Biochemist: Which surface of the target, a Trp operon repressor homolog, does this nanobody cover? Here are the sequences.

Target: MSTTPETADFTEWQQVVDLLRQAALEQKDDVMLKLLLTPDEREALLARVNILHELMNGQRSQRKISELLGVGVATITRGSNELKHQSDDTKEWLASLLKKQQQ

Starting nanobody: EVQLVESGGGTVQPGGSLRLSCEVSGTIFGILRRGWDRQAPGKQRELVATIDVLKDINYADSVKGRFAISRDKDKNTVYLEMNNLKPEDTAVYYCDVKGFVPGTGLVAQSWGQGTQVTVSS

Here is the predicted structure of the unmutated complex.
């Protein structure tokens, strides 16, 4: 038996990423997300996806995004700054991904 | 299909306290912001306090330091603790919710019926 009461087996972010990748490959991503996240955390993720989409779309100001989604302007600004730190390749991939989901 | 029921209003002397409650029920997934508005006689409705889905809290300047918004996730209840109440706080207080309308992609806001708060000298 590999478990002990004094240690944790999952201690790095990459381990979480690897679990999610494997779950998605087995088509268990919905189940895994529901096991890992509370309902409130899932609502927050939905809001964050919409924030990302609005920021990538670029048609609304940050204030208008805040008014639309009912979230604080400071949160929109942080999301914009985080996005600016991503490579052009990552931004292009994200834009393509989000556009495909819209249909 | 969100239903909002406010309670806890009443009459109180200046300097007093009240706690408003709002029970949120119905189809509640996709809520982006919960809050409290108020409308005094002859005045426009104003936003008093909000707590958004990312836990950011905002207050109107007139109530900062006196009012506190919170929620109980287990009961889907939103609270407004009102302290050091003043005659100018007299109003009907409305619970409000802003969220996604299922199946439409629209964002909509809903209000309850309101609860009267009266601060009388």

Structural biologist: Mostly the helical stretch from Asp40 to Ile51, and a neighbouring patch from Glu67 to Thr75 that includes a short loop. Numbering runs sequentially along each chain, with no antibody scheme. All structures and effects on binding here are computed, not measured.

Biochemist: Taking the starting nanobody as the baseline, what do p.Ile31Pro and p.Leu32Tyr in CDR1, p.Asp56Ser in CDR2 and p.Phe100Tyr in CDR3 do?

Structural biologist: Predicted affinity falls sharply, and no reliable pose emerges. Ile31 normally hydrogen-bonds through its backbone to target Glu43, and proline lacks an amide hydrogen. The tyrosines add hydroxyls where Leu32 and Phe100 meet target Leu69, while Asp56 has no stable partner. Any of these changes could contribute.

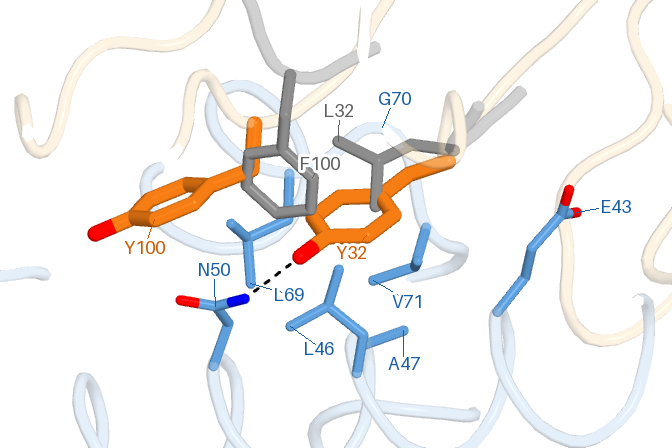
Binder p.Phe100Tyr and p.Leu32Tyr near target Leu46, Ala47 and Leu69, with old side chains gray, new ones orange and target residues blue. Throughout, dashed lines are the polar contacts of just the one model drawn; some don't hold up in repeat predictions, and the text doesn't count them.

Biochemist: And p.Phe100Tyr with p.Val107Trp, both in CDR3?

Structural biologist: The pair is predicted to be very damaging, leaving the binder's position uncertain. Phe100 lies against target Leu46, Asn50 and Leu69, and Val107 against target Leu68. A hydroxyl or a bulky indole may fit this largely nonpolar patch badly.

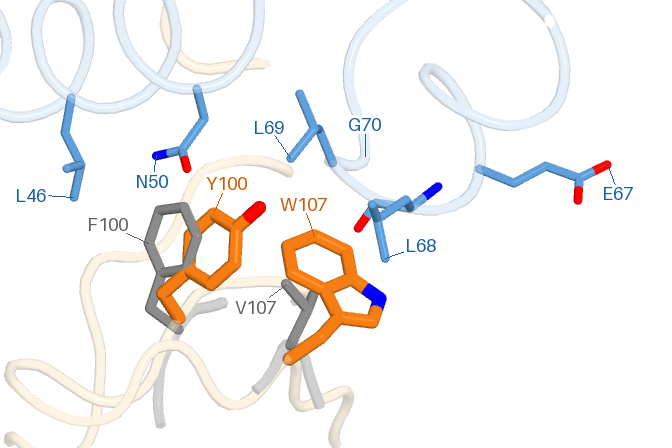
Binder p.Phe100Tyr and p.Val107Trp near target Leu46, Asn50, Leu68 and Leu69.

Biochemist: What about p.Ile31Met and p.Arg33His in CDR1, with p.Asp52Asn and p.Val53Phe in CDR2?

Structural biologist: That is a much poorer predicted binder, with no trustworthy pose. The original residues reach target Glu43, Gly70, Val71, Gly72 and Ala44. Phenylalanine might crowd Val53's spot against the helix, but the effects cannot be separated.

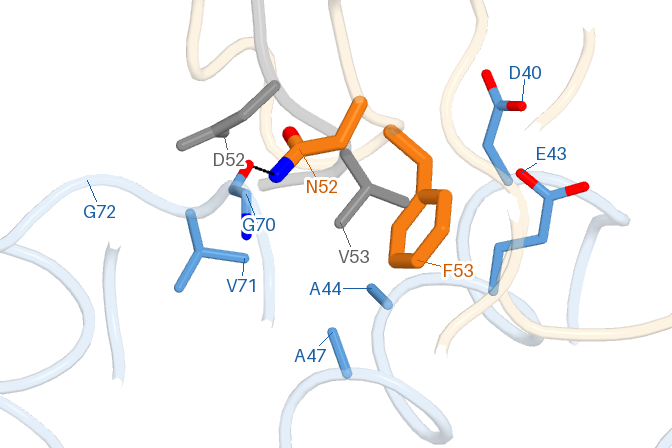
Binder p.Val53Phe and p.Asp52Asn near target Glu43, Ala44, Val71 and Gly72.

Biochemist: Suppose p.Arg33His comes with just p.Val53Ile?

Structural biologist: It is expected to hurt badly, and the docking is again unresolved. Isoleucine adds only one carbon beside target Glu43 and Ala44. Histidine is shorter than arginine and mostly neutral, so it may not replace Arg33 against target Gly70.

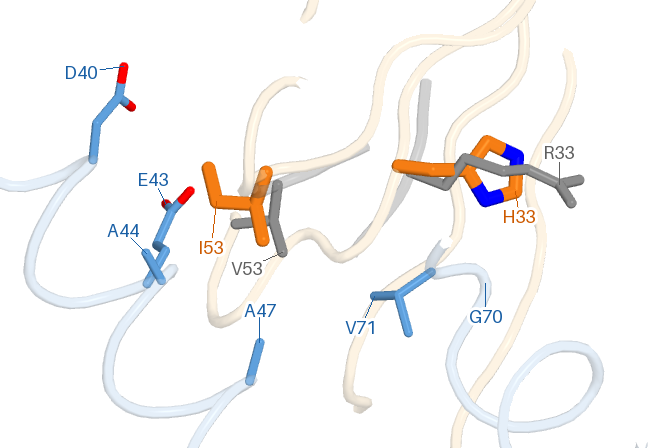
Binder p.Val53Ile and p.Arg33His near target Glu43, Ala44 and Gly70.

Biochemist: How do p.Phe29Tyr in CDR1 and p.Leu54Ile in CDR2 fare?

Structural biologist: They are predicted to destabilize the complex greatly. Phe29 rests on target Arg42 and Glu43, and Leu54 on target Ala44, Arg48 and Thr75. Both substitutions look conservative, and without a credible pose the loss goes unexplained.

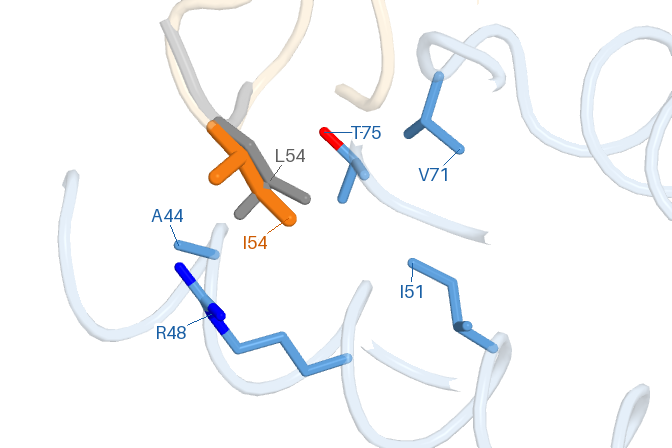
Binder p.Leu54Ile near target Ala44, Arg48 and Thr75.

Biochemist: And p.Asp52Val plus p.Asp56Asn in CDR2?

Structural biologist: Predicted affinity drops steeply, with no settled binding mode. Asp56 has no lasting contact, but Asp52 touches target Val71 and hydrogen-bonds to the backbone of target Gly72. Valine's side chain cannot make that bond, a plausible cause.

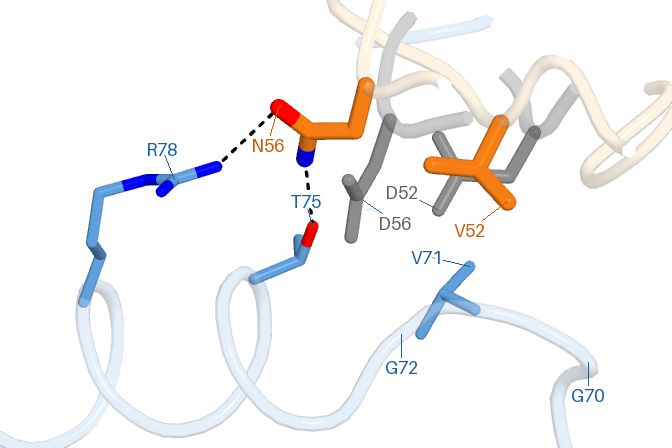
Binder p.Asp52Val and p.Asp56Asn near target Val71, Gly72 and Thr75.

Biochemist: What happens with p.Phe29Ile, p.Leu32Ala, p.Val53Leu and p.Lys98Ser, across all three loops?

Structural biologist: The set is predicted to be severely damaging and yields no dependable pose. Alanine probably leaves a gap against target Ala47 and Leu69, and serine may be too short for Lys98's hydrogen bond to the backbone of target Glu67. The binder's contacts at 29 and 53 could suffer too.

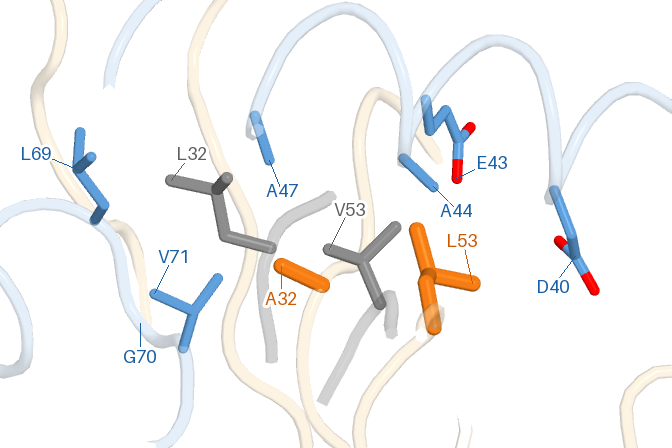
Binder p.Val53Leu and p.Leu32Ala near target Glu43, Ala44, Ala47 and Leu69.

Biochemist: And p.Leu32Phe, p.Val53Ile, p.Leu54Phe and p.Lys98His?

Structural biologist: This is a far better predicted binder and becomes the baseline. Phe32 keeps target Ala47 and Leu69 and adds Glu43 and Leu46. Phe54 keeps leucine's partners and also reaches target Ala47, Ile51 and Val71. Ile53 keeps valine's contacts. His98 hydrogen-bonds to the backbone of target Leu68 instead of Glu67, and lies along Leu68, Leu69 and Gly70. The larger rings plausibly bury more nonpolar surface, though no substitution is isolated.

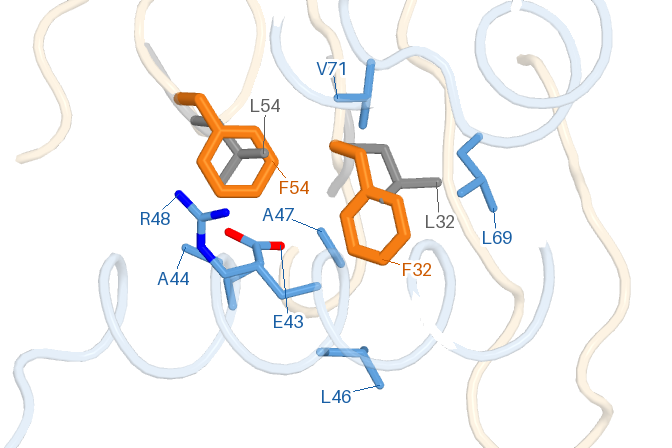
Binder p.Leu54Phe and p.Leu32Phe near target Leu46, Ala47, Arg48, Leu69 and Val71.

Biochemist: From there, what about p.Phe29Tyr and p.Arg33Ile, with the reversions p.Ile53Val and p.Phe54Leu?

Structural biologist: They are expected to hurt greatly, and the pose becomes uncertain. Leucine presumably gives up Phe54's wider reach, while the CDR1 substitutions may disturb contacts with target Arg42, Glu43, Leu46 and Gly70.

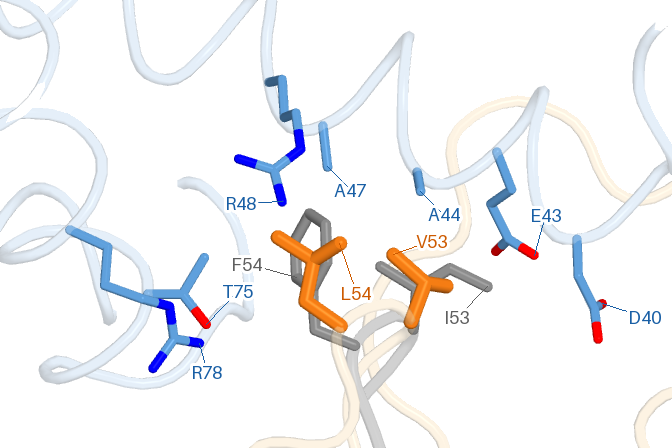
Binder p.Phe54Leu and p.Ile53Val near target Glu43, Ala44, Arg48 and Thr75.

Biochemist: What do p.Phe100Leu and p.Val107Met do in CDR3?

Structural biologist: Predicted affinity rises, and both join the baseline. Phe100 by now touches only target Asn50, whereas Leu100 meets target Leu46. Met107 keeps valine's contact with target Leu68 and extends to Leu69. Flexible aliphatic chains seem to suit these leucines.

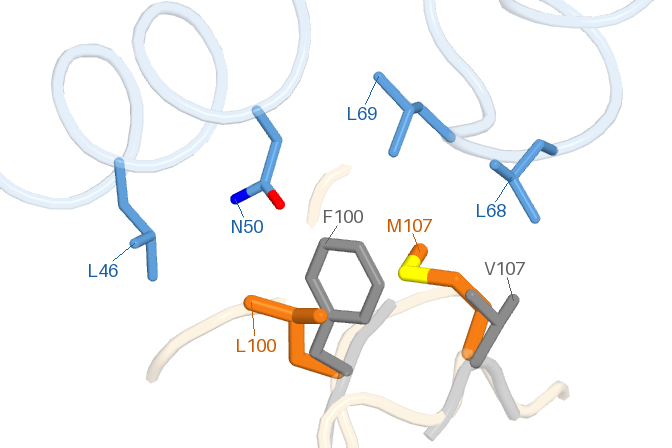
Binder p.Val107Met and p.Phe100Leu near target Leu46, Asn50, Leu68 and Leu69.

Biochemist: And p.Ile31Val with p.Arg33Asn in CDR1?

Structural biologist: That is a poorer predicted binder, so the baseline stands. Val31 retains the backbone bond to target Glu43, and Asn33 still touches target Gly70, even adding a hydrogen bond to its backbone. The contacts don't explain the decline.

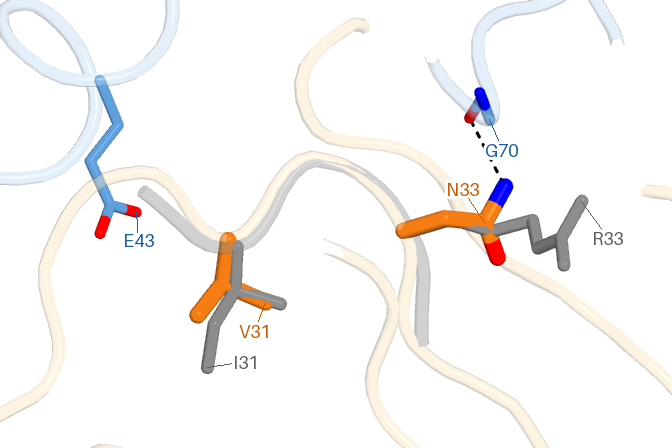
Binder p.Arg33Asn and p.Ile31Val near target Glu43 and Gly70.

Biochemist: How about p.Asp52Tyr with p.Leu100Ile?

Structural biologist: They are predicted to destabilize the complex strongly. Ile100 still meets target Leu46, and Phe32 gains target Val71. Tyr52 spreads over target Gly70, Val71 and Gly72 but loses aspartate's hydrogen bond, which the extra contact apparently cannot replace.

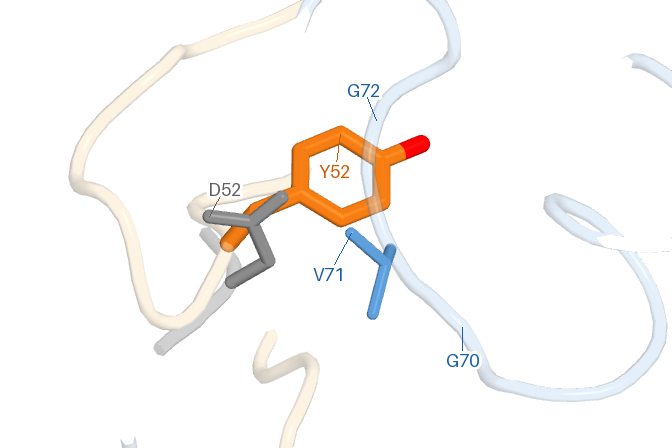
Binder p.Asp52Tyr near target Gly70, Val71 and Gly72.

Biochemist: And p.Arg33Lys with p.Phe54Arg?

Structural biologist: Predicted affinity plunges, and no convincing pose remains. Lysine preserves the charge near target Gly70. Arginine, however, would bring a positive charge into Phe54's mostly nonpolar site, beside target Arg48, making it the likelier culprit.

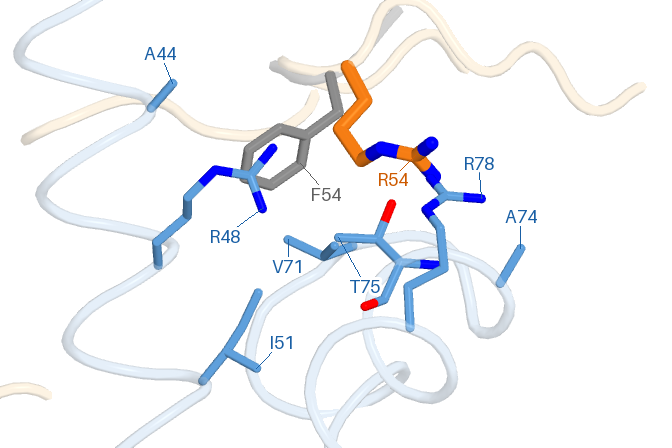
Binder p.Phe54Arg, laid onto the earlier design's pose, near target Arg48, Ile51, Val71 and Thr75.

Biochemist: What of p.Lys55Gly in CDR2 and p.Leu106Ala in CDR3?

Structural biologist: The pair is predicted to be advantageous and enters the baseline. Neither position holds a steady target contact, before or after. Elsewhere, framework Lys73 gains a salt bridge to target Asp40. The smaller residues may let the loops settle differently, but that is inference.

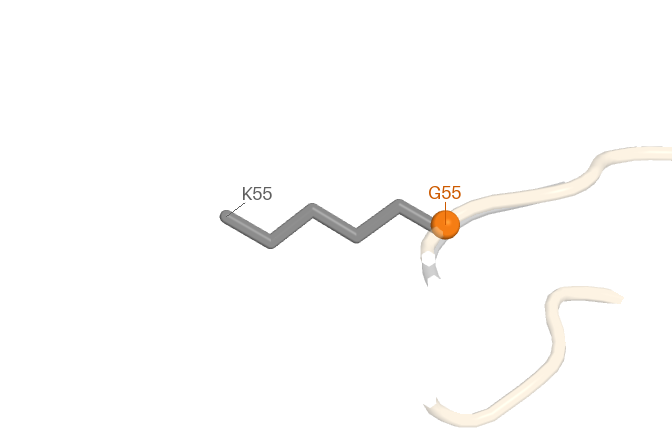
Binder p.Lys55Gly, with no target residue close enough to draw.

Biochemist: And p.Asp52Asn with p.His98Arg?

Structural biologist: They are expected to hurt considerably. Asn52 only grazes the target loop and loses the bond to Gly72, suggesting that the carboxylate matters. Arg98 hydrogen-bonds to the backbones of target Glu67 and Leu68 but gives up histidine's contact with target Gly70.

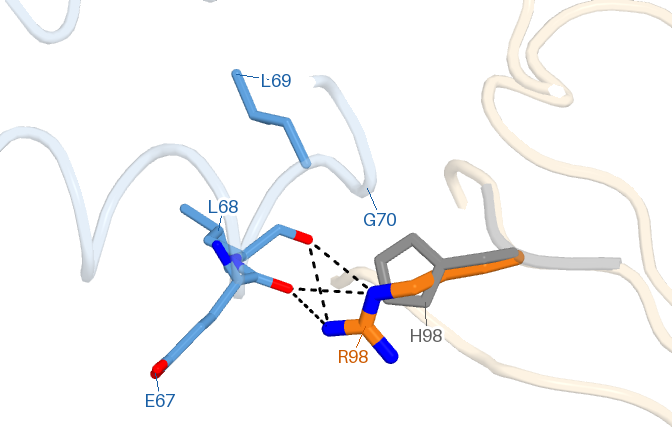
Binder p.His98Arg near target Glu67, Leu68, Leu69 and Gly70.

Biochemist: What about p.Phe29Trp in CDR1 with p.Gly99Arg in CDR3?

Structural biologist: Both together are predicted to be tolerated, with essentially no change, and neither is kept. Trp29 covers target Arg42, Glu43 and Leu46 just as phenylalanine does. Like glycine, Arg99 finds no consistent partner.

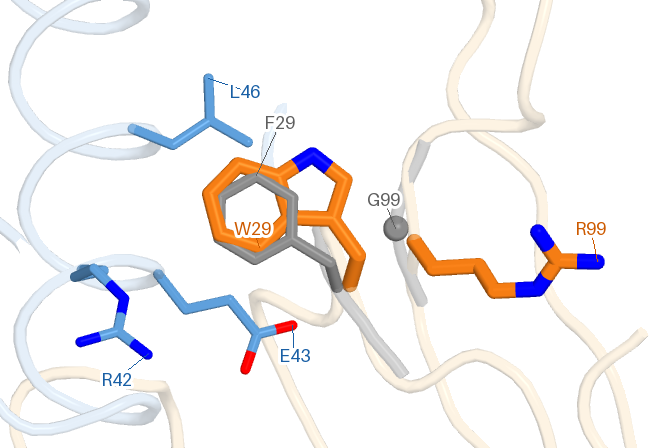
Binder p.Phe29Trp and p.Gly99Arg near target Arg42, Glu43 and Leu46.

Biochemist: And p.Phe29Lys, p.Arg33Gln and p.Arg34Lys in CDR1, with p.Met107Leu in CDR3?

Structural biologist: This is a much poorer predicted binder. Lys29 merely brushes target Leu46, and Lys34 lacks Arg34's salt bridge to target Glu43. The backbone bonds from Gly30 and Ile31 to that glutamate vanish, as does Lys73's salt bridge. Gln33 and Leu107 keep their predecessors' contacts, and Asp56 gains target Gly72. CDR1 appears to lose its grip on the helix.

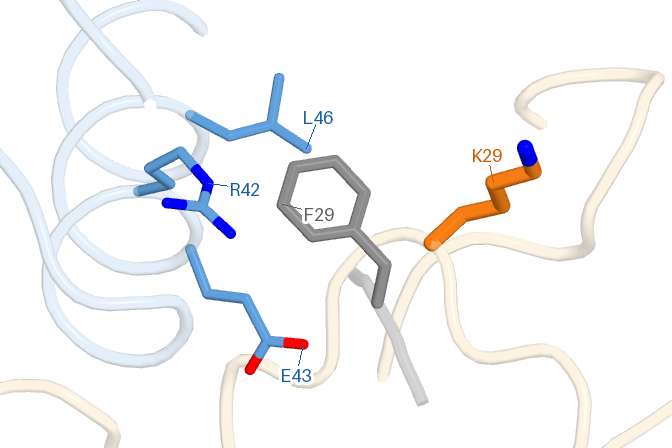
Binder p.Phe29Lys near target Arg42, Glu43 and Leu46.

Biochemist: Which design comes out best overall?

Structural biologist: The baseline carrying p.Leu32Phe, p.Val53Ile, p.Leu54Phe, p.Lys55Gly, p.Lys98His, p.Phe100Leu, p.Leu106Ala and p.Val107Met. It is a far better predicted binder than the start, with a confidently modelled interface.

Its sequence: EVQLVESGGGTVQPGGSLRLSCEVSGTIFGIFRRGWDRQAPGKQRELVATIDIFGDINYADSVKGRFAISRDKDKNTVYLEMNNLKPEDTAVYYCDVHGLVPGTGAMAQSWGQGTQVTVSS

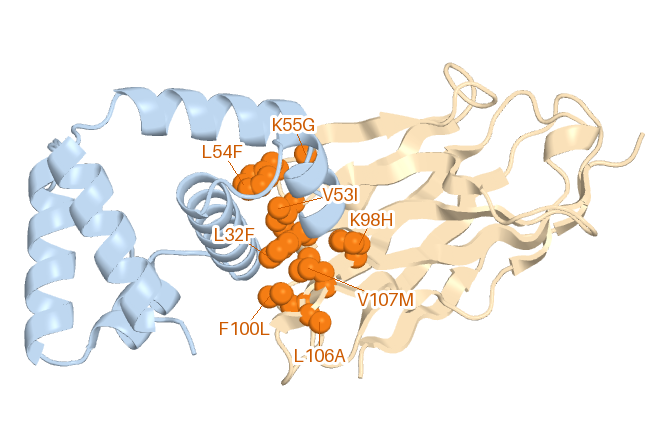
The whole final complex, with the target pale blue, the binder pale orange and side chains that differ from the start as orange spheres.

Biochemist: So what does this target want from a binder?

Structural biologist: The predictions favor nonpolar coverage held by polar anchors. On the binder, that means an aromatic ring at 29, phenylalanines at 32 and 54 around target Ala47, isoleucine at 53, and Leu100 and Met107 against the target's leucines. Small residues suit 55 and 106.

As anchors, they favor Arg34 and the backbone of Gly30 and Ile31 at target Glu43, and framework Arg71 and Lys73 at target Asp40. Asp52, Asp56 and His98 hydrogen-bond to target Gly72, Thr75 and Leu68, respectively.

They disfavor replacing Asp52 or Arg33, a positive charge at 29 or 54, and tyrosine at 29 or 100. Substitutions always come in groups here, so each preference remains an inference.